# Nanobody mutants against diphthine synthase

Target, diphthine synthase: MTLSLIGLGLGDEKDITVRGLELVKSADLVFLEAYTSLLSAKKEALEAFYGKKIILADRDLIEKEIEEKILIPAKTQNVALLVVGDTFGATTHTDLVLRAKEMGVEVEIVHNASIMNAVGVVGLELYKFGKTTSIPYWEKSFEPEVFYDVISENKERGLHTLCLLDIKADEERFMTVQESLELLKKVEEKRVSGLITSDLFVIGLARIGQADQDIFAGSLSDVLKHDFGDPLHCLIVPGELQVVEEEALRHWQS

Starting nanobody, numbered sequentially along the chain: QVQLVESGGGMVQPGGSLRLSCAASGFTVGTYHMSWVRRAPGKGPEWVSYIRGGNGNPDYADSVKGRFTISRDNAKNTLYLQMNSLKPEDTALYYCARHSNLLYSPGIAIWGQGTQVTVSS

Here is the predicted structure of the unmutated complex.
Amino acid sequence: MTLSLIGLGLGDEKDITVRGLELVKSADLVFLEAYTSLLSAKKEALEAFYGKKIILADRDLIEKEIEEKILIPAKTQNVALLVVGDTFGATTHTDLVLRAKEMGVEVEIVHNASIMNAVGVVGLELYKFGKTTSIPYWEKSFEPEVFYDVISENKERGLHTLCLLDIKADEERFMTVQESLELLKKVEEKRVSGLITSDLFVIGLARIGQADQDIFAGSLSDVLKHDFGDPLHCLIVPGELQVVEEEALRHWQS
Amino acid sequence: QVQLVESGGGMVQPGGSLRLSCAASGFTVGTYHMSWVRRAPGKGPEWVSYIRGGNGNPDYADSVKGRFTISRDNAKNTLYLQMNSLKPEDTALYYCARHSNLLYSPGIAIWGQGTQVTVSS
């Protein structure tokens, strides 16, 4: 039978595509990728809208049990796996597709909006974004600085950087714009390269695609003072701005 | 089932070399960010090296730069750590680790059992 990977987009239950909804309604089993309480809280609204029972696929299922819980059933049933955003945007399921192919499971993919394209709402040209990076919470076992290098490399080429901010699922902690900027400053204190200064122009974003989304652009020091509220946050460090981009960004500076 | 099995540890004199291997099963090693983490006697974990899924760009802790090289062989589904110019302070239990492909939660999700490296004269 078939495994359907269905993106839900960034908003509420209405953001599913018509094709995605048709596959959900015809599926024998419907899983929701829900590695945080923020994601799992969507269950009841989605069930009411779809008219289908939804099984939560928590982090352990996704990381360790996906073959037993999703792929094996998909050999004999129609299984849907729902992913907030797009199935290949901010969450990458390439290995799942490779595993399915090895097991003879057909895969259908229904795309949707991702944060990676939705950030265009700020007025920056999407083709001028360089490599996307993630900014993780630092732990004793993992204190990477690669996000600083990605920002530096993009800026050298005049390109914008989208920074996706960490979620510590086991602690229900969602990295804020403020926390990400403080971590960038911490790396700057070590490197002393002049990349991250109080005058650096940055854009903080929260809840893109939702009714209460928030966007604020300004100097690093000004953005640090802004309360973006509830998760999920992300950060943009612009590169070289064209005149039209500068004009568009003024909307978010006040 | 998802597993990481490390090998290649042992005893070596200062200035020596070892190559650690990590055999992965239940997933494709090249599609995940992978790390080596070590735990010296009586100490907490210390990140050593990282290799990016996809393009394979590596990164290293300052204490091992220039001496250690992380690599992978996608055909064998295996991660490697080449350790040269070993010092007594490199003595530790070395773990292979797989990061999550959940981009909003990129931390380590899967650990191996570890392989012991002892550098002693």

All structures and binding outcomes here are computed predictions, not laboratory measurements.

## P106S

What happens to binding in the P106S mutant? It likely stays put. In the binder's CDR3, proline rests against target D166, whereas serine hydrogen-bonds to it through the backbone. Binder L103 loses its backbone bond with target A90, so the changes may cancel. The starting design remains the current lead.

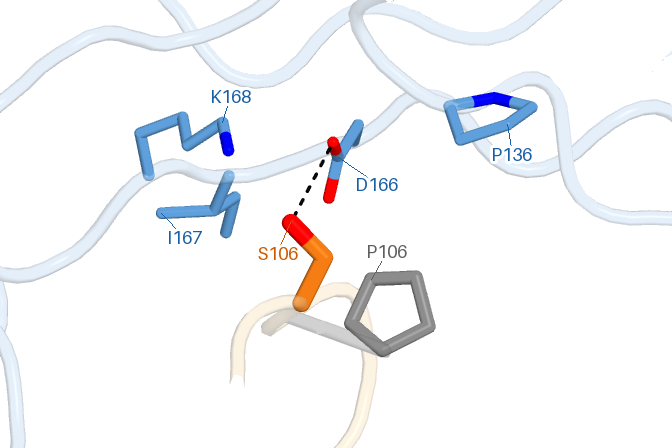
P106S near target P136, D166, I167 and K168, with the old side chain gray, the new one orange and target residues blue. In every panel, a dashed line is a polar contact in that particular model; the text follows the consensus of the predictions, so the two can differ.

## F27N and N57W

Should we consider F27N with N57W a downgrade? No, the prediction is a lateral move, and neither is kept. CDR1 position 27 only grazes target D95 and R99 either way. In CDR2, N57 has no lasting contact, while tryptophan lies against target K131, V150 and E153. The added surface brings the pair no evident benefit.

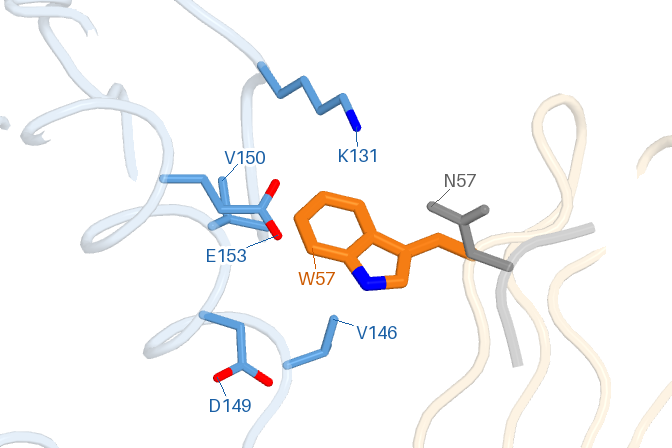
N57W with target K131, V146, D149, V150 and E153.

## G107E

Would ordering G107E give us a better binder? Yes, a better one is predicted. The CDR3 glycine only brushes target R59, while glutamate forms a salt bridge with it. A polar side chain that reaches the target probably helps, although other contacts shift too: binder Y32 gains a hydrogen bond to target D95, and binder S105 loses one to R59. This mutant becomes the current lead.

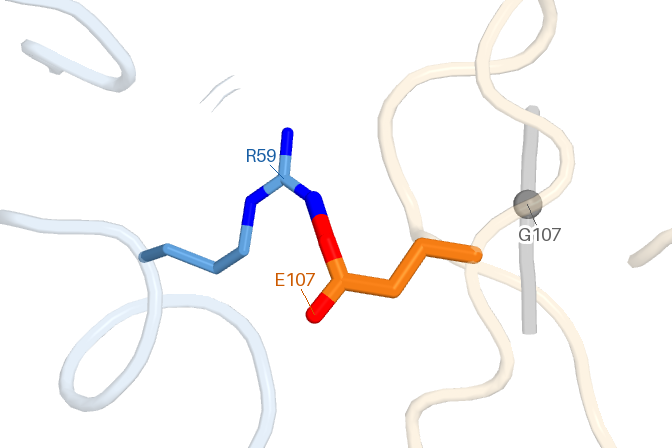
G107E with target R59.

## Y32W and Y104D

Is binding preserved, improved or reduced following Y32W and Y104D? Greatly reduced, by prediction. Binder Y32 hydrogen-bonds to target T92 and D95, and binder Y104 nestles against target A90, L164 and I167. The mutant cannot be placed reliably, so its contacts are unknown. Putting a charge on that nonpolar patch is plausibly costly, but either mutation could be responsible.

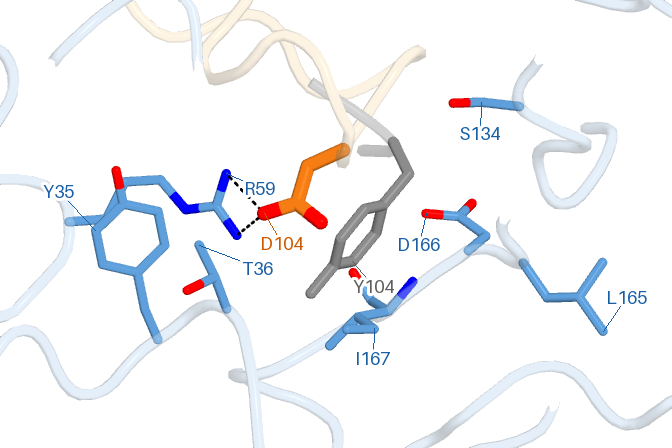
Y104D with target residues including Y35, S134 and I167.

## R52E

Where does binding go with R52E? It likely goes up. The CDR2 arginine hydrogen-bonds to the backbone of target T132; glutamate instead leans on target V146, and binder S105 gains a bond to the backbone of target I167. Removing a positive charge near target K131 may help, though that is an inference. The current lead now carries G107E and R52E.

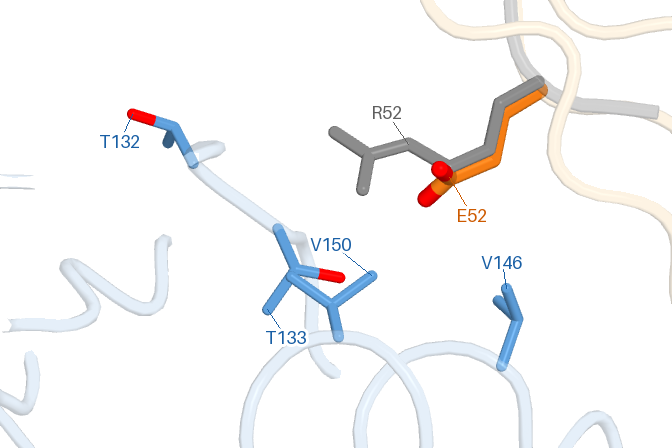
R52E with target T132, T133, V146 and V150.

## Y32H

Does Y32H count as a downgrade from the current lead? Yes, a predicted downgrade. Histidine in this CDR1 position still touches target D95, but loses tyrosine's packing against target T92 and its hydrogen bonds to both. The shorter ring probably cannot span the two residues.

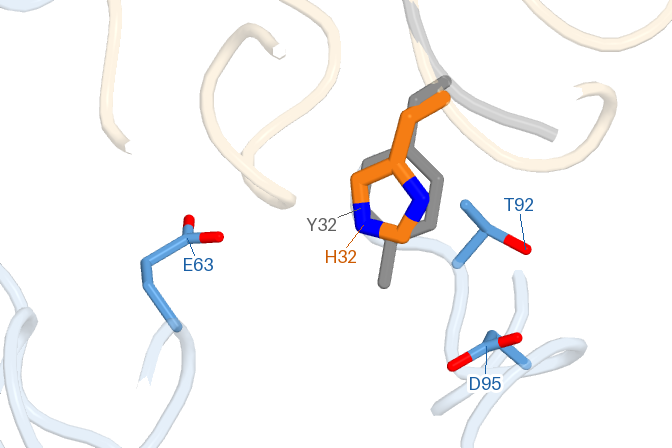
Y32H with target E63, T92 and D95.

## A109H

Would A109H give us a better binder than we have now? No, we expect a worse one. The CDR3 alanine sits against target E63. Histidine hydrogen-bonds to target R59 and D60 and presses on R59, E63 and K64, yet binder Y32 and N101 lose bonds to target T92. The extra bulk may push these residues out of position.

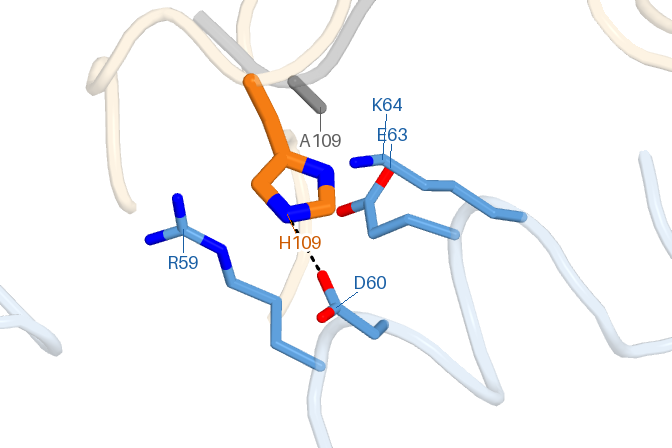
A109H with target R59, D60, E63 and K64.

## E107Q

Does E107Q preserve, improve or reduce binding? It is predicted to preserve it. Glutamine gives up the salt bridge to target R59, but removes a like-charge approach to target D170 and hydrogen-bonds to target D166 and the Y137 backbone. The negative charge therefore seems dispensable when other polar contacts replace it. The current lead keeps E107.

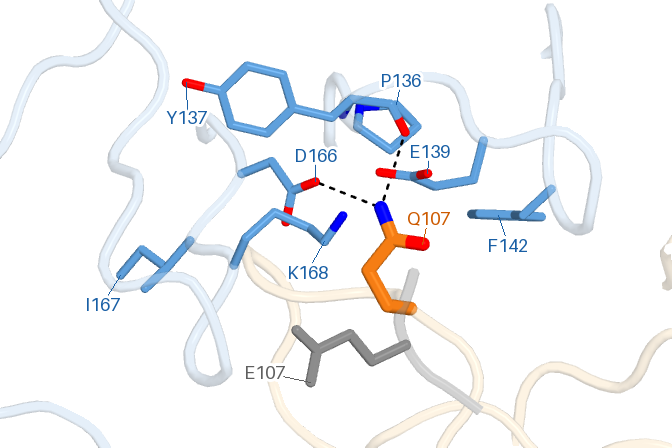
E107Q with target residues including Y137, D166 and K168.

## F27N and L102F

What becomes of binding with F27N and L102F? It likely holds steady. Binder N27 now hydrogen-bonds to target D95, which F27 only skims. In CDR3, F102 retains leucine's contact with target Y35 and adds target I167. Binder Y32 lets go of target T92, perhaps offsetting these gains. Neither mutation is carried forward.

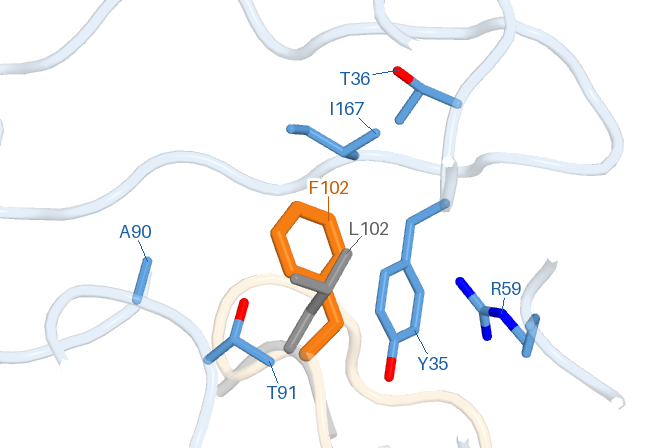
L102F with target residues including Y35, A90 and I167.

## T31D and S100W

Is T31D with S100W a step down? Yes, predicted binding falls. In CDR1, T31 rests on target T92 and D95; aspartate keeps the former contact but brings its negative charge near D95. In CDR3, tryptophan trades serine's hydrogen bond to target E63 for packing against target Y35, R59 and E63. Repulsion, crowding or both could explain the loss.

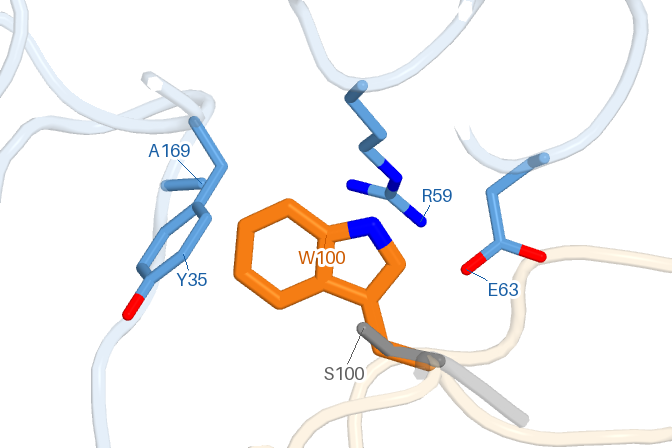
S100W with target Y35, R59, E63 and A169.

## Y32K

If we order Y32K, do we get a better binder? No, a worse one is expected. Lysine lies along target D95 without tyrosine's hydrogen bonds to it or to T92, and binder N101 also loses bonds to T92. A charge complementary to D95 apparently cannot replace the rigid ring and its hydroxyl.

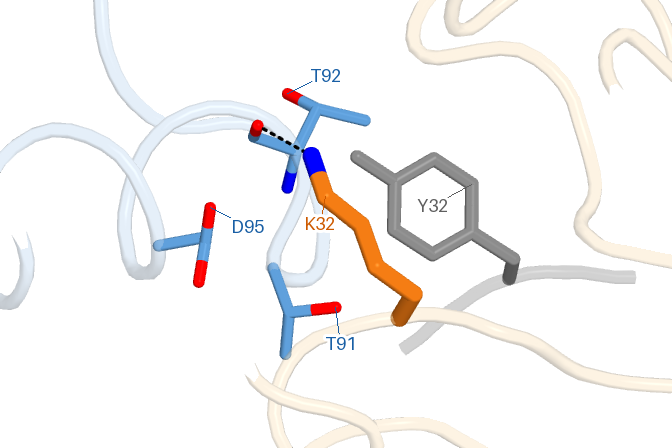
Y32K with target T91, T92 and D95.

## R98H

After R98H, is binding preserved, improved or reduced? Sharply reduced in the prediction. At the base of CDR3, arginine forms a salt bridge with target E63 and hydrogen-bonds to its backbone. Histidine, shorter and mostly uncharged, finds no stable partner, and binder Y32 and N101 lose contacts too. This suggests that R98 anchors the loop.

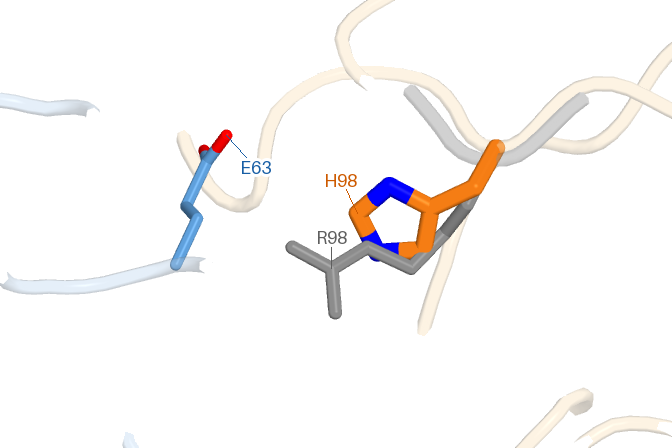
R98H with target E63.

## N55H and Y104L

How does binding respond to N55H and Y104L? It likely goes down. In CDR2, histidine settles against target K131, which asparagine hardly reaches. In CDR3, leucine keeps target L164 but loses tyrosine's contacts with target A90 and I167. Poorer coverage of that patch is a plausible cause, though the mutations are not tested apart.

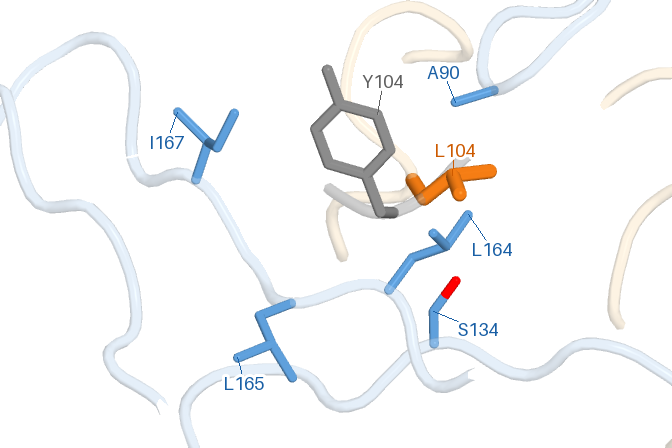
Y104L with target A90, S134, L164, L165 and I167.

## P58T and Y104G

Should we call P58T with Y104G a downgrade? Yes, a computed downgrade. CDR2 position 58 goes from no persistent contact to a light touch on target V146. Glycine at 104 abandons the packing against target A90, L164 and I167 and may loosen the loop. Suspicion again falls on losing tyrosine, without clearing P58T.

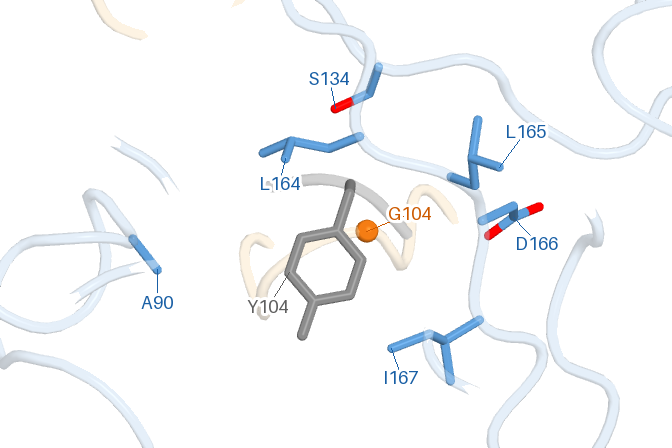
Y104G with target residues including A90, L164 and I167.

## E52S and L103Y

Would E52S with L103Y buy us a better binder? No, the modelled binder is worse. Serine loses glutamate's contact with target V146. In CDR3, L103 fits against target A90, T91 and T92, with a backbone bond to A90; tyrosine moves to target Y35 and I167 instead. Either departure could hurt, as could binder Y32's lost hydrogen bonds.

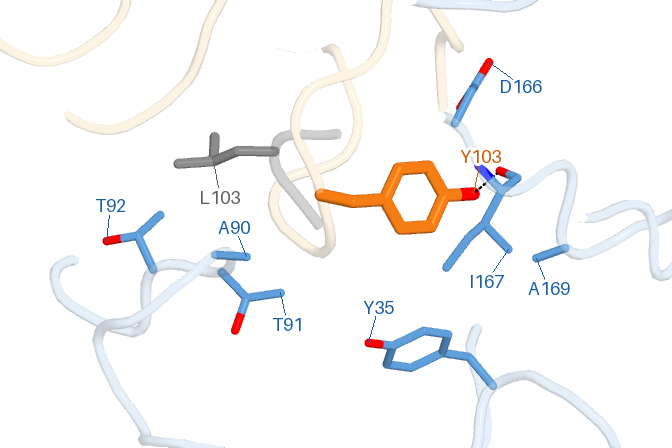
L103Y with target residues including Y35, A90, T92 and I167.

## S100H and L103H

Do S100H and L103H leave binding preserved, improved or reduced? Reduced, we predict. Binder H100 keeps a hydrogen bond to target E63 and adds one to target R59. Binder H103 still touches target A90 but loses the backbone bond there and the packing against T91 and T92. These losses, or bulk at 100, may outweigh the gains.

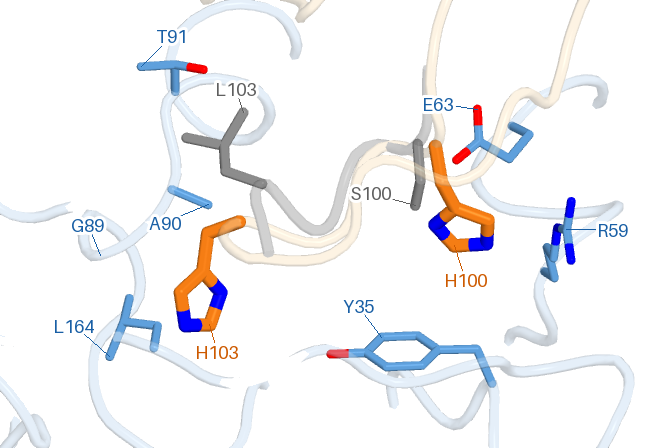
S100H and L103H with target residues including R59, E63, A90 and T91.

## L103W and P106S

What happens to binding with L103W and P106S? It likely goes up. Unlike tyrosine or histidine, W103 retains leucine's backbone bond with target A90, while shifting its packing from target T91 and T92 to T132, T133 and S134. Binder P106 rests on target P136, F142 and D166; serine keeps F142 and hydrogen-bonds to target D166 and K168. P106S alone changes little in the starting design, which points toward tryptophan, but the background differs and the two may cooperate. Both are kept.

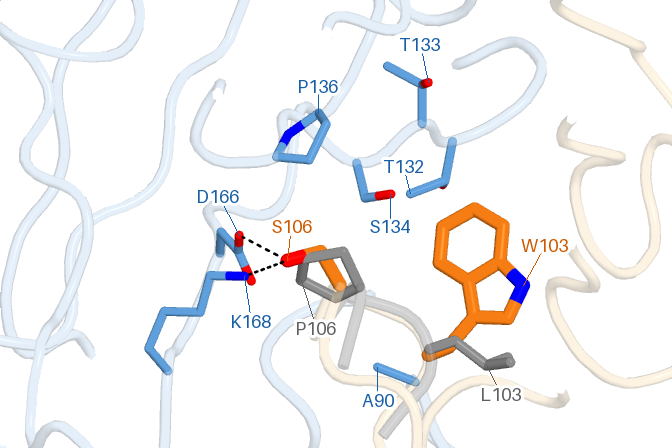
L103W and P106S with target residues including A90, T133, S134, D166 and K168.

## R52E, L103W, P106S and G107E together

The best design overall carries these four mutations. Its interface is confidently modelled, and it is predicted to bind far better than the start.

Final sequence: QVQLVESGGGMVQPGGSLRLSCAASGFTVGTYHMSWVRRAPGKGPEWVSYIEGGNGNPDYADSVKGRFTISRDNAKNTLYLQMNSLKPEDTALYYCARHSNLWYSSEIAIWGQGTQVTVSS

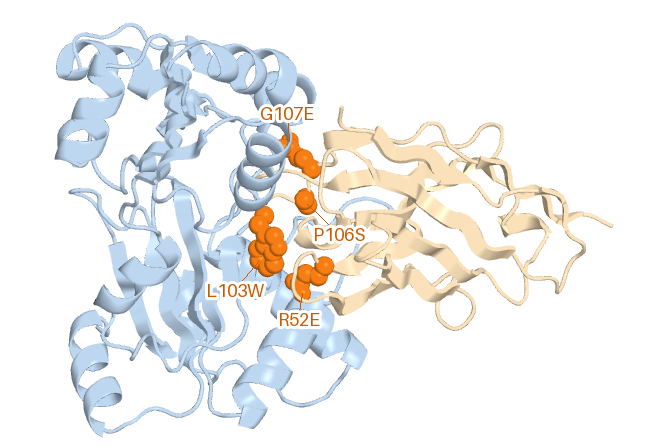
The whole final complex, with the target pale blue, the binder pale orange and the mutated side chains as orange spheres.

## What does this target want from a binder?

The predictions favor an interface carried largely by CDR3. They favor arginine at binder position 98 to pair with target E63, and small residues at 100 and 109 beside the same helix. Binder 103 appears to suit a hydrophobic side chain that preserves the backbone bond to target A90, with tryptophan alongside S106 faring best. Binder Y104 covers target A90, L164 and I167, and every mutant replacing it fares worse, though each carries a second mutation.

At binder 107, the predictions favor a long polar side chain, either glutamate or glutamine. Outside CDR3, they prefer tyrosine at 32, facing target T92 and D95, and glutamate over arginine at 52.

They argue against shortening R98 or replacing Y32 and, less certainly, against an acid at 31 beside target D95. They also caution against bulk that adds local contacts while loosening the hold of binder Y32 and N101 on target T92.